The target is the histidine-containing phosphotransfer protein of Crotalaria pallida.

Target sequence: MEDKEILDMLLCDTIQSMKQEGAVDDYFLSLYSFKDHTRDPFTLDVLTSFCADARDAFKILIQLLNEPVLNYKLVEEYIFKVKGSALSVGAPRLAQAITNLQLPFQSGASKEECLKALNQAEQEYNSLEDRFRVCIELERKIISGVRGWESSKEKTEFDGARNSDATVDSSKEADEKAKAKGKAKIV

Starting minibinder: MNEELKKIIREEAKKITDEEDFDELFRELREKLREEFEESGGSLKDFFLEALAIWRFMVEVLKELNR

Modelled complex:
Amino acid sequence: MEDKEILDMLLCDTIQSMKQEGAVDDYFLSLYSFKDHTRDPFTLDVLTSFCADARDAFKILIQLLNEPVLNYKLVEEYIFKVKGSALSVGAPRLAQAITNLQLPFQSGASKEECLKALNQAEQEYNSLEDRFRVCIELERKIISGVRGWESSKEKTEFDGARNSDATVDSSKEADEKAKAKGKAKIV
Amino acid sequence: MNEELKKIIREEAKKITDEEDFDELFRELREKLREEFEESGGSLKDFFLEALAIWRFMVEVLKELNR
Repeated sequence: MEDKEILDMLLCDTIQSMKQEGAVDDYFLSLYSFKDHTRDPFTLDVLTSFCADARDAFKILIQLLNEPVLNYKLVEEYIFKVKGSALSVGAPRLAQAITNLQLPFQSGASKEECLKALNQAEQEYNSLEDRFRVCIELERKIISGVRGWESSKEKTEFDGARNSDATVDSSKEADEKAKAKGKAKIV
Repeated sequence: MNEELKKIIREEAKKITDEEDFDELFRELREKLREEFEESGGSLKDFFLEALAIWRFMVEVLKELNR
């Protein structure tokens, strides 16, 4: 569908669902209300960079915690790095999961306990990443779809099949909504 | 980041007793920064980069206090 209003509604619904789950907070929502965010792809860029950086940090933390001798300073650096990222986008569940790793690590918990907490934090991140990728994709469509609405996609079968007659108004057509365009496609 | 903010962070960091207090201080500073950028018409990109700079400086101060 070419309707920007539908895409905006889906984006809003996705954001509100994440808020209801506690995956993001009101601060995250405020990033979308910044005055120029819809015309500036910065929100898209921020989420994309966050996902790339966070995934890299988890990969490094897993590698570090699996080494025979822990580099405590470097592990702590990456813990703070991913925690700052989570707080800066407004992801409180992820931030808490990272704190649940940080505190035992700083208290000298075993490597196995730290890896368990890291895995739990990574599971929180994976869930968040899935939701952020939905937001990224919707926002990408909104930006490109606005510019591409003039393309010929819809002129084909659907609207191009218009009936100009009053001859048939009797029992018809409240349902032009589905003049099958032959696309059982998923978007 | 200006020197007044650095001074505030150093003074507030001395009052921090646990990790929750540290994270809350960042949330407070982040919110003040958001309000300033929204009112001044600043860009979201500049705001996000400045928020990360605040976090990094807070971590440096924490390391100094803990030695």

Nothing here was made or assayed; all structures and effects on binding are computed predictions.

The first variant combined Phe26→Met/Arg34→Tyr in the binder's second helix, where Phe26 had rested on target Leu87 and Arg34 on target Tyr27 and Phe34. It came out far behind in the prediction. No reliable binding arrangement emerged, and neither swap could be blamed individually.

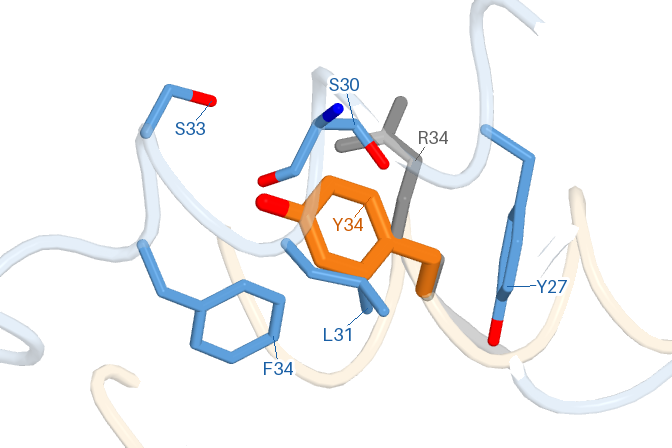
Arg34→Tyr overlaid on the earlier pose near target Tyr27 and Phe34, with the old side chain gray, the new one orange and target residues blue. Each close-up shows one of several predicted models, with close polar atoms joined by dashes; the discussion ignores those that don't recur across predictions.

Glu19→Asp shortened a second-helix residue that formed a salt bridge with target Lys83, hydrogen-bonded to Gln102 and touched Leu103. This was predicted to improve binding, and the variant became the working design. Asp19 kept the negative charge but only grazed target Gln102, Leu103 and Gln106, so its contacts did not explain the gain.

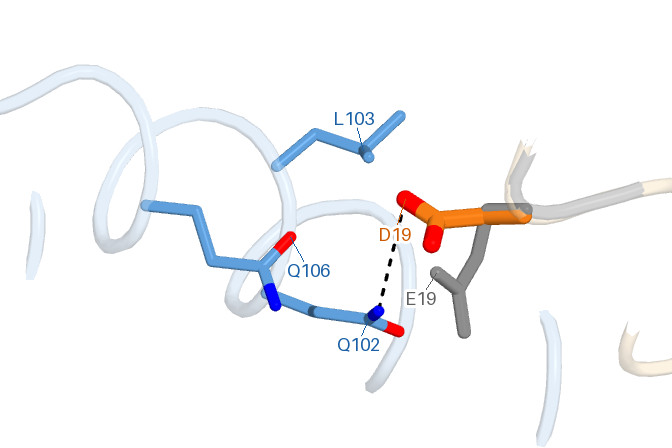
Glu19→Asp near target Gln102, Leu103 and Gln106, with the old binder overlaid on the new pose.

Arg34→Phe/Phe48→Tyr changed one residue lying against target Tyr27 and Ser30 and another, in the third helix, against Val46, Ser88 and Val89. The pair was expected to enhance affinity and was carried forward. In a shifted pose, binder Phe34 met target Ser30, Leu31 and Phe34, while Tyr48 met Val46, Phe50 and Ser88. Binder Gly42 gained a backbone hydrogen bond to target Lys35. A ring may have suited the largely nonpolar patch better than arginine, though either swap could have been responsible.

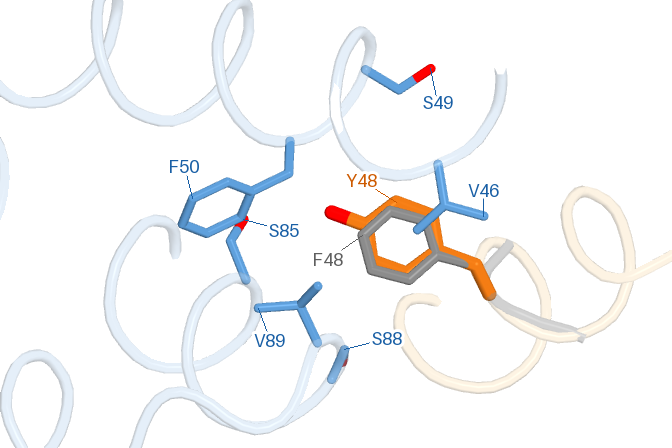
Phe48→Tyr among target Val46, Phe50, Ser88 and Val89.

Lys63→Arg altered a third-helix residue with no consistent target contact. Predicted binding was essentially unchanged, and the working design stood. Arg63 merely brushed target Lys73, Glu76 and Glu77, and the Gly42 bond disappeared. Exchanging positive side chains at the rim probably made little difference.

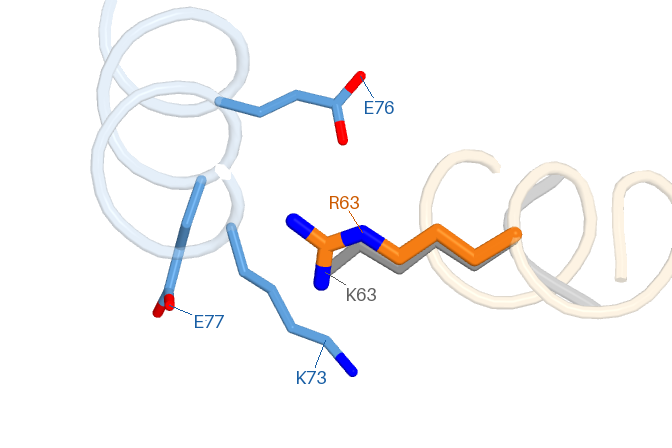
Lys63→Arg near target Lys73, Glu76 and Glu77.

Arg27→Ile/Arg30→Glu replaced two second-helix arginines. Arg27 had skimmed target Leu87, whereas Arg30 lay against Tyr27 and hydrogen-bonded to the Leu87 backbone. The prediction put this variant far behind. The binder adopted a different pose, with Ile27 against target Gly148 and Trp149 and Glu30 paired with Lys141. Glutamate cannot donate arginine's hydrogen bond, which may have helped unseat the original arrangement.

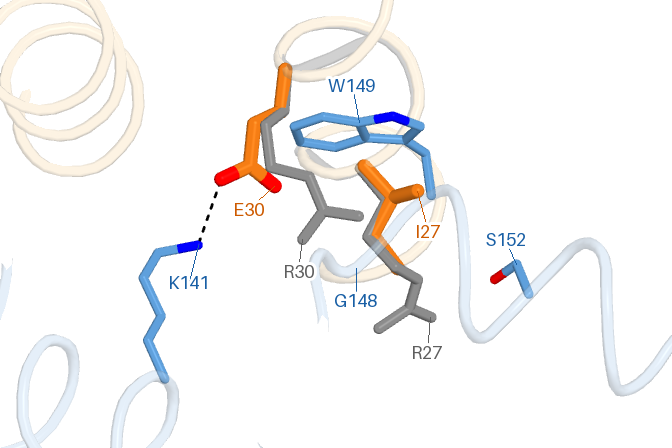
Arg27→Ile/Arg30→Glu near target Lys141, Gly148 and Trp149, with the old binder overlaid on the new pose.

In Phe26→Leu/Phe37→Tyr/Glu38→Pro, all in the second helix, the first residue had covered target Leu87 and Ser88, and the other two touched target Phe34. Affinity was expected to fall sharply. The model found no dependable placement for the binder. Leucine offers less surface than phenylalanine and proline can disrupt a helix, so several causes were plausible.

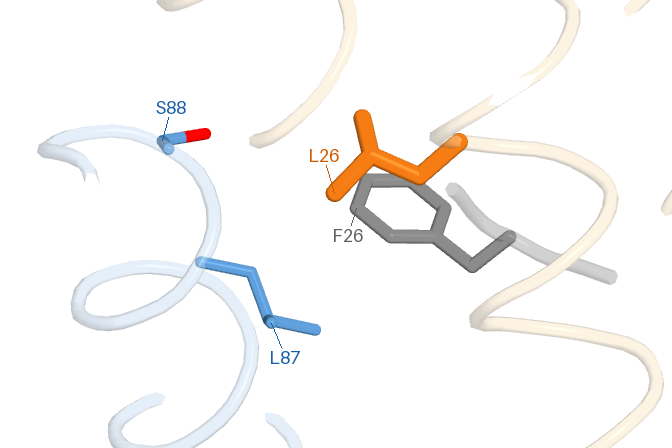
Phe26→Leu beside target Leu87 and Ser88.

Leu44→Pro/Tyr48→Phe acted on the third helix. Leu44 had touched target Phe42 and Asp40, hydrogen-bonding to the latter through its backbone, and Tyr48 had contacted Val46, Phe50 and Ser88. These swaps were predicted to impair binding severely. The pose moved, placing Pro44 against target Phe34 and Phe42 and Phe48 against Val46, Ser88 and Val89. The Asp40 and Gly42 bonds were gone. Proline's missing backbone NH and the loss of tyrosine's hydroxyl could each have contributed.

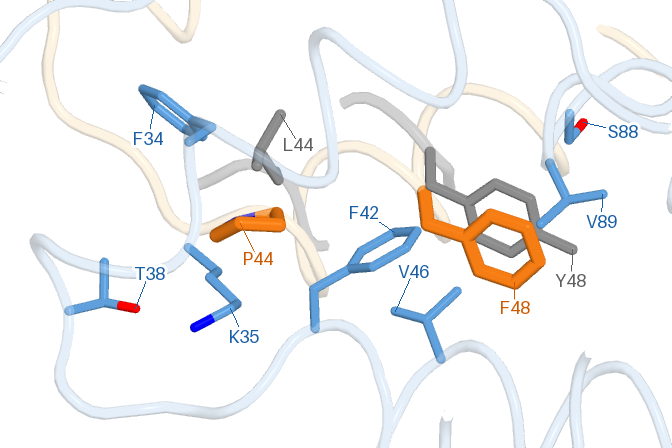
Leu44→Pro/Tyr48→Phe near target Phe34, Phe42, Val46 and Ser88.

Phe37→Tyr/Trp55→Tyr involved a ring touching target Phe34 and a third-helix tryptophan spanning Phe80, Lys83, Gly84 and Leu87, hydrogen-bonded to the Phe80 backbone. The variant came out behind in the prediction, despite a new salt bridge from binder Lys63 to target Glu76. Tyr37 hardly reached its neighbor, and Tyr55 kept the packing without the hydrogen bond. A hydroxyl may have fitted poorly on that mostly nonpolar surface.

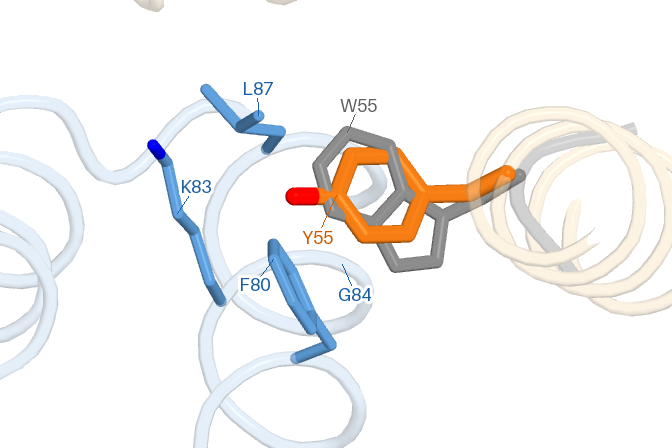
Trp55→Tyr against target Phe80, Lys83, Gly84 and Leu87.

Leu44→Ala trimmed the binder side chain beside target Asp40 and Phe42. This was expected to reduce affinity. Ala44 still touched Phe42, but the pose shifted, and both the Asp40 contact and the Gly42 bond were lost. A methyl group was probably too short to brace this end of the helix.

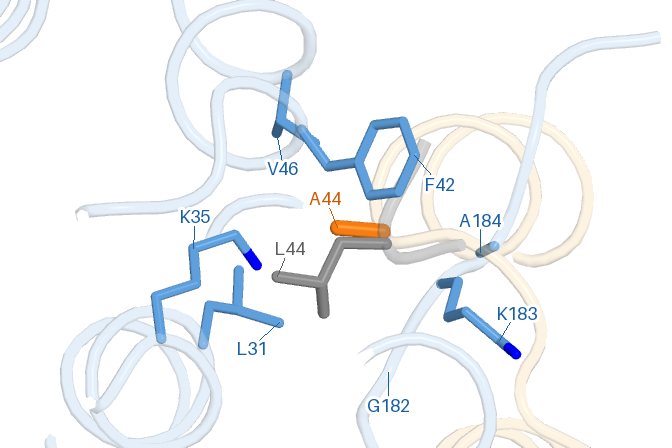
Leu44→Ala near target Leu31, Phe42 and Val46.

Asp23→Val/Leu44→Lys paired another swap at that position with one in the second helix, where Asp23 formed a salt bridge with target Lys83 and touched Leu87. The prediction was about level, so neither swap was kept. Val23 retained only the Leu87 contact, while Lys44 lay along target Leu31 and Phe42 and hydrogen-bonded to the Leu31 backbone. Lysine's long carbon chain may have substituted for leucine, although opposing effects could have cancelled.

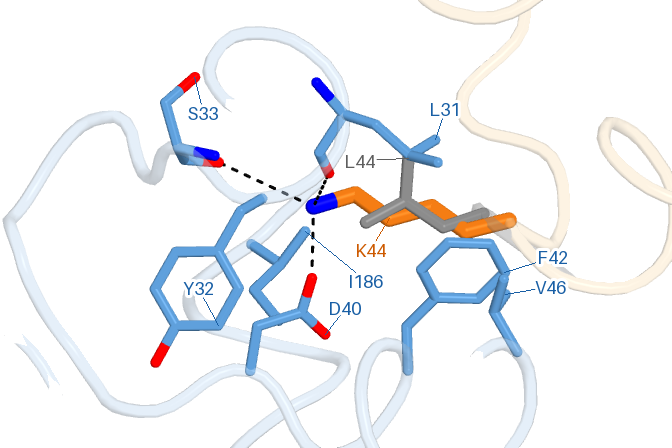
Leu44→Lys near target Leu31, Asp40 and Phe42.

Phe37→Tyr, on its own, added a hydroxyl to the binder ring touching target Phe34. Expected affinity hardly moved, and the working design stayed. Tyr37 made no lasting target contact, suggesting that this contact was dispensable and that Trp55→Tyr had been the likelier liability in their earlier pairing.

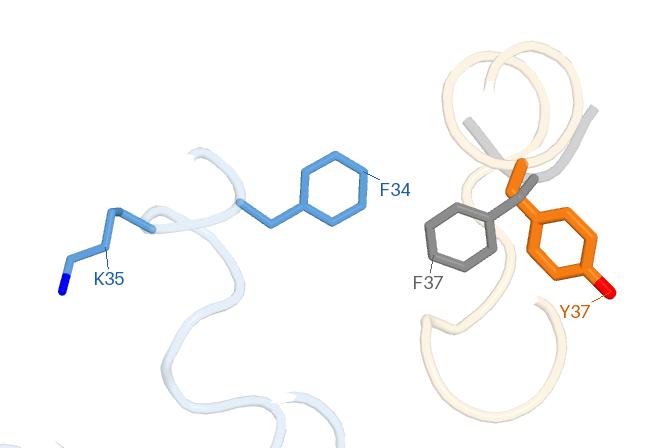
Phe37→Tyr near target Phe34 and Lys35.

Phe26→Ala/Phe47→Ser replaced the ring over target Leu87 and Ser88 and a third-helix ring against Tyr27 and Leu31. The variant fell far behind in the prediction. No credible pose remained, perhaps because so much hydrophobic bulk was removed at once.

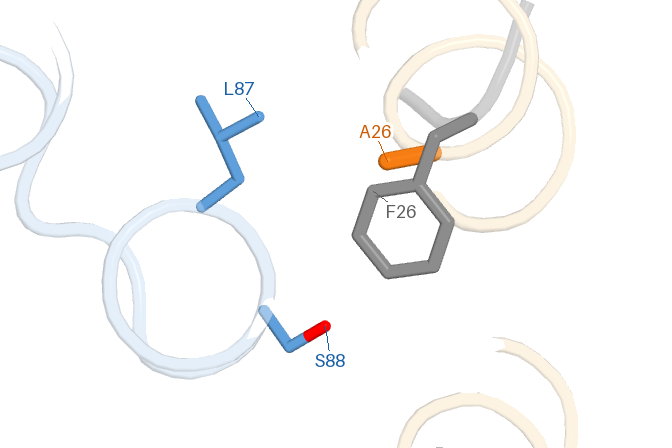
Phe26→Ala beside target Leu87 and Ser88.

Asp19→Glu/Phe26→Leu lengthened the binder's acid, which by then bridged to target Lys83, hydrogen-bonded to Gln102 and touched Leu103, and again changed the ring over Leu87 and Ser88. Binding was predicted to suffer greatly. The binder had no convincing placement. Since the starting design had docked with Glu19, suspicion fell mainly on losing Phe26, though that swap was not isolated.

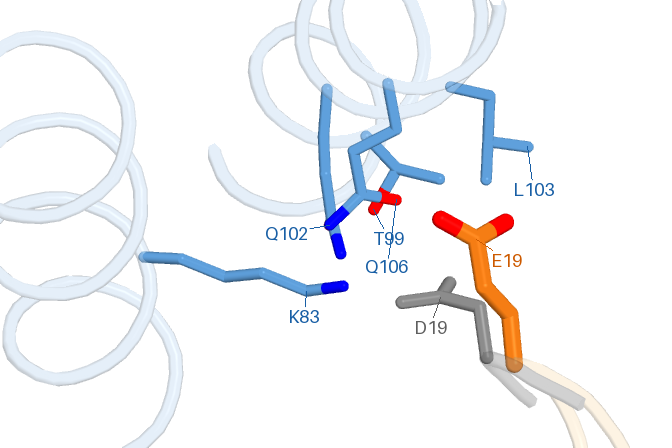
Asp19→Glu overlaid on the earlier pose near target Lys83, Gln102 and Leu103.

Arg30→Lys kept the charge of the binder residue that lay against target Tyr27 and bonded to the Leu87 backbone. It was expected to reduce affinity drastically. Lys30 preserved both interactions, and only binder Asp23's contact with Leu87 vanished, leaving the size of the drop unexplained. Arginine's flat guanidinium group may have fitted beside the tyrosine ring in a way that lysine's amine could not.

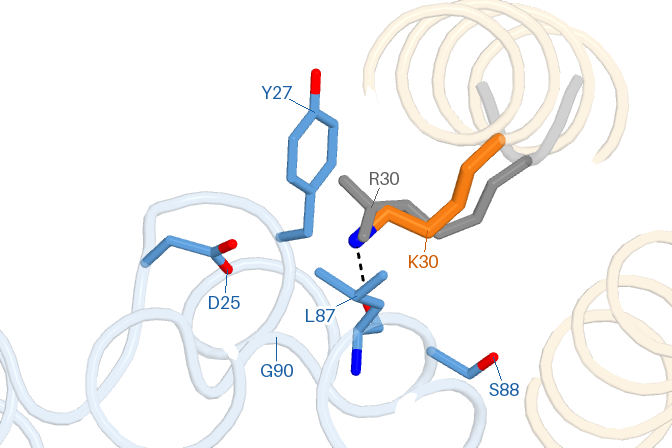
Arg30→Lys near target Asp25, Tyr27 and Leu87.

Glu38→Lys/Phe47→Leu/Trp55→Phe changed the binder's contacts with target Phe34, with Tyr27 and Leu31, and with the surface from Phe80 to Leu87, respectively. This variant came out ahead in the prediction and became the working design. Lys38 still touched target Phe34, Leu47 barely reached its partners, and binder Phe34 gained contact with target Tyr27. Phe55 kept tryptophan's packing without its hydrogen bond, so that bond appeared unnecessary. A plain ring may have suited the surface better than tyrosine, but no single swap could take the credit.

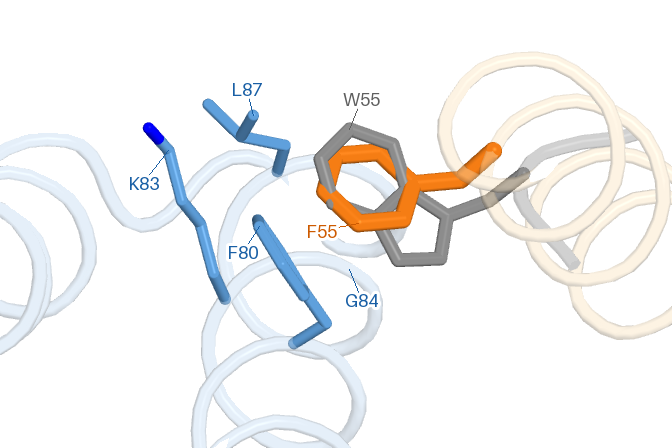
Trp55→Phe against target Phe80, Lys83, Gly84 and Leu87.

Asp23→Tyr exchanged the binder acid paired with target Lys83 for a large neutral ring. The swap was predicted to impair binding. Tyr23 lay against Lys83 and Leu87 and hydrogen-bonded to Thr99, but the salt bridge went, as did binder Asp19's bond to target Gln102. Because the earlier Val23 variant had held level without that bridge, bulk may have mattered more than charge.

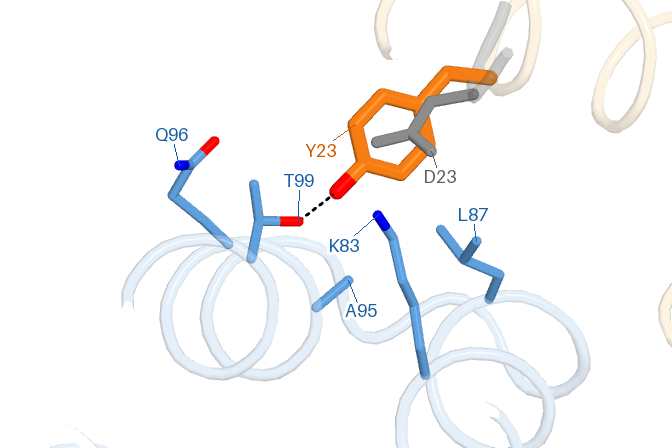
Asp23→Tyr near target Lys83, Leu87 and Thr99.

Glu50→Asp/Leu52→Val/Lys63→Arg made conservative changes in the third helix. Glu50 had no regular target partner, Leu52 covered target Gly84, Ser85 and Ser88, and Lys63 bridged to Glu76. Predicted affinity stayed about the same, and the swaps were not adopted. Asp50 remained unengaged, Val52 traded the packing for a backbone hydrogen bond to Ser88, and Arg63 kept the salt bridge. The chemistry was probably similar enough to be tolerated.

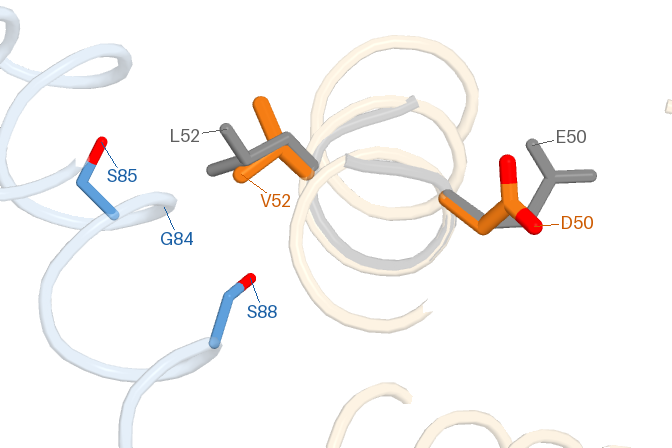
Glu50→Asp/Leu52→Val near target Gly84, Ser85 and Ser88, with the old binder overlaid on the new pose.

The best design carried Glu19→Asp/Arg34→Phe/Glu38→Lys/Phe47→Leu/Phe48→Tyr/Trp55→Phe and came out far ahead of the start, with a confidently predicted interface.

Final sequence: MNEELKKIIREEAKKITDDEDFDELFRELREKLFEEFKESGGSLKDLYLEALAIFRFMVEVLKELNR

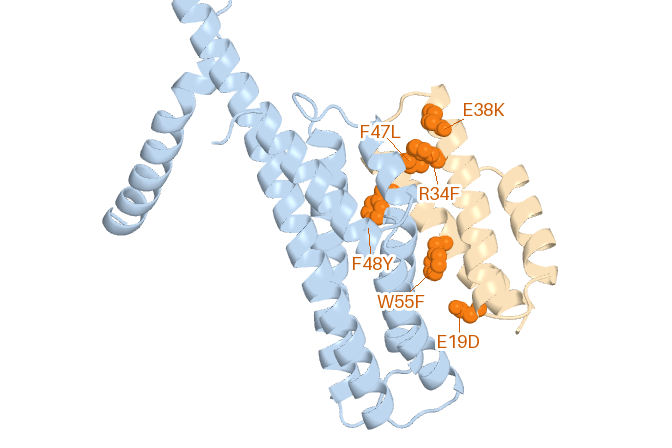
The final complex, with the target pale blue, the binder pale orange and side chains that differ from the start as orange spheres.

Against this target, the predictions favored rings on nonpolar patches: binder Phe26 over target Leu87 and Ser88, binder Phe34 against target Tyr27, Leu31 and Phe34, Tyr48 against Val46 and Phe50 with a hydrogen bond to Ser85, and Phe55 across Phe80, Gly84 and Leu87. Evidence for each came from combined swaps. Single swaps supported arginine at binder position 30, beside target Tyr27, aspartate at 19, near Lys83 and Gln102, and something longer than alanine at 44, against Phe42. Binder Asp23 and Lys63 supplied complementary charges for target Lys83 and Glu76, with some room for variation.

The predictions argued against replacing binder Arg30, even with lysine, and against a bulky ring at 23 or alanine at 44. Less directly, they disfavored losing Phe26, tyrosine at 55, and proline at 38 or 44.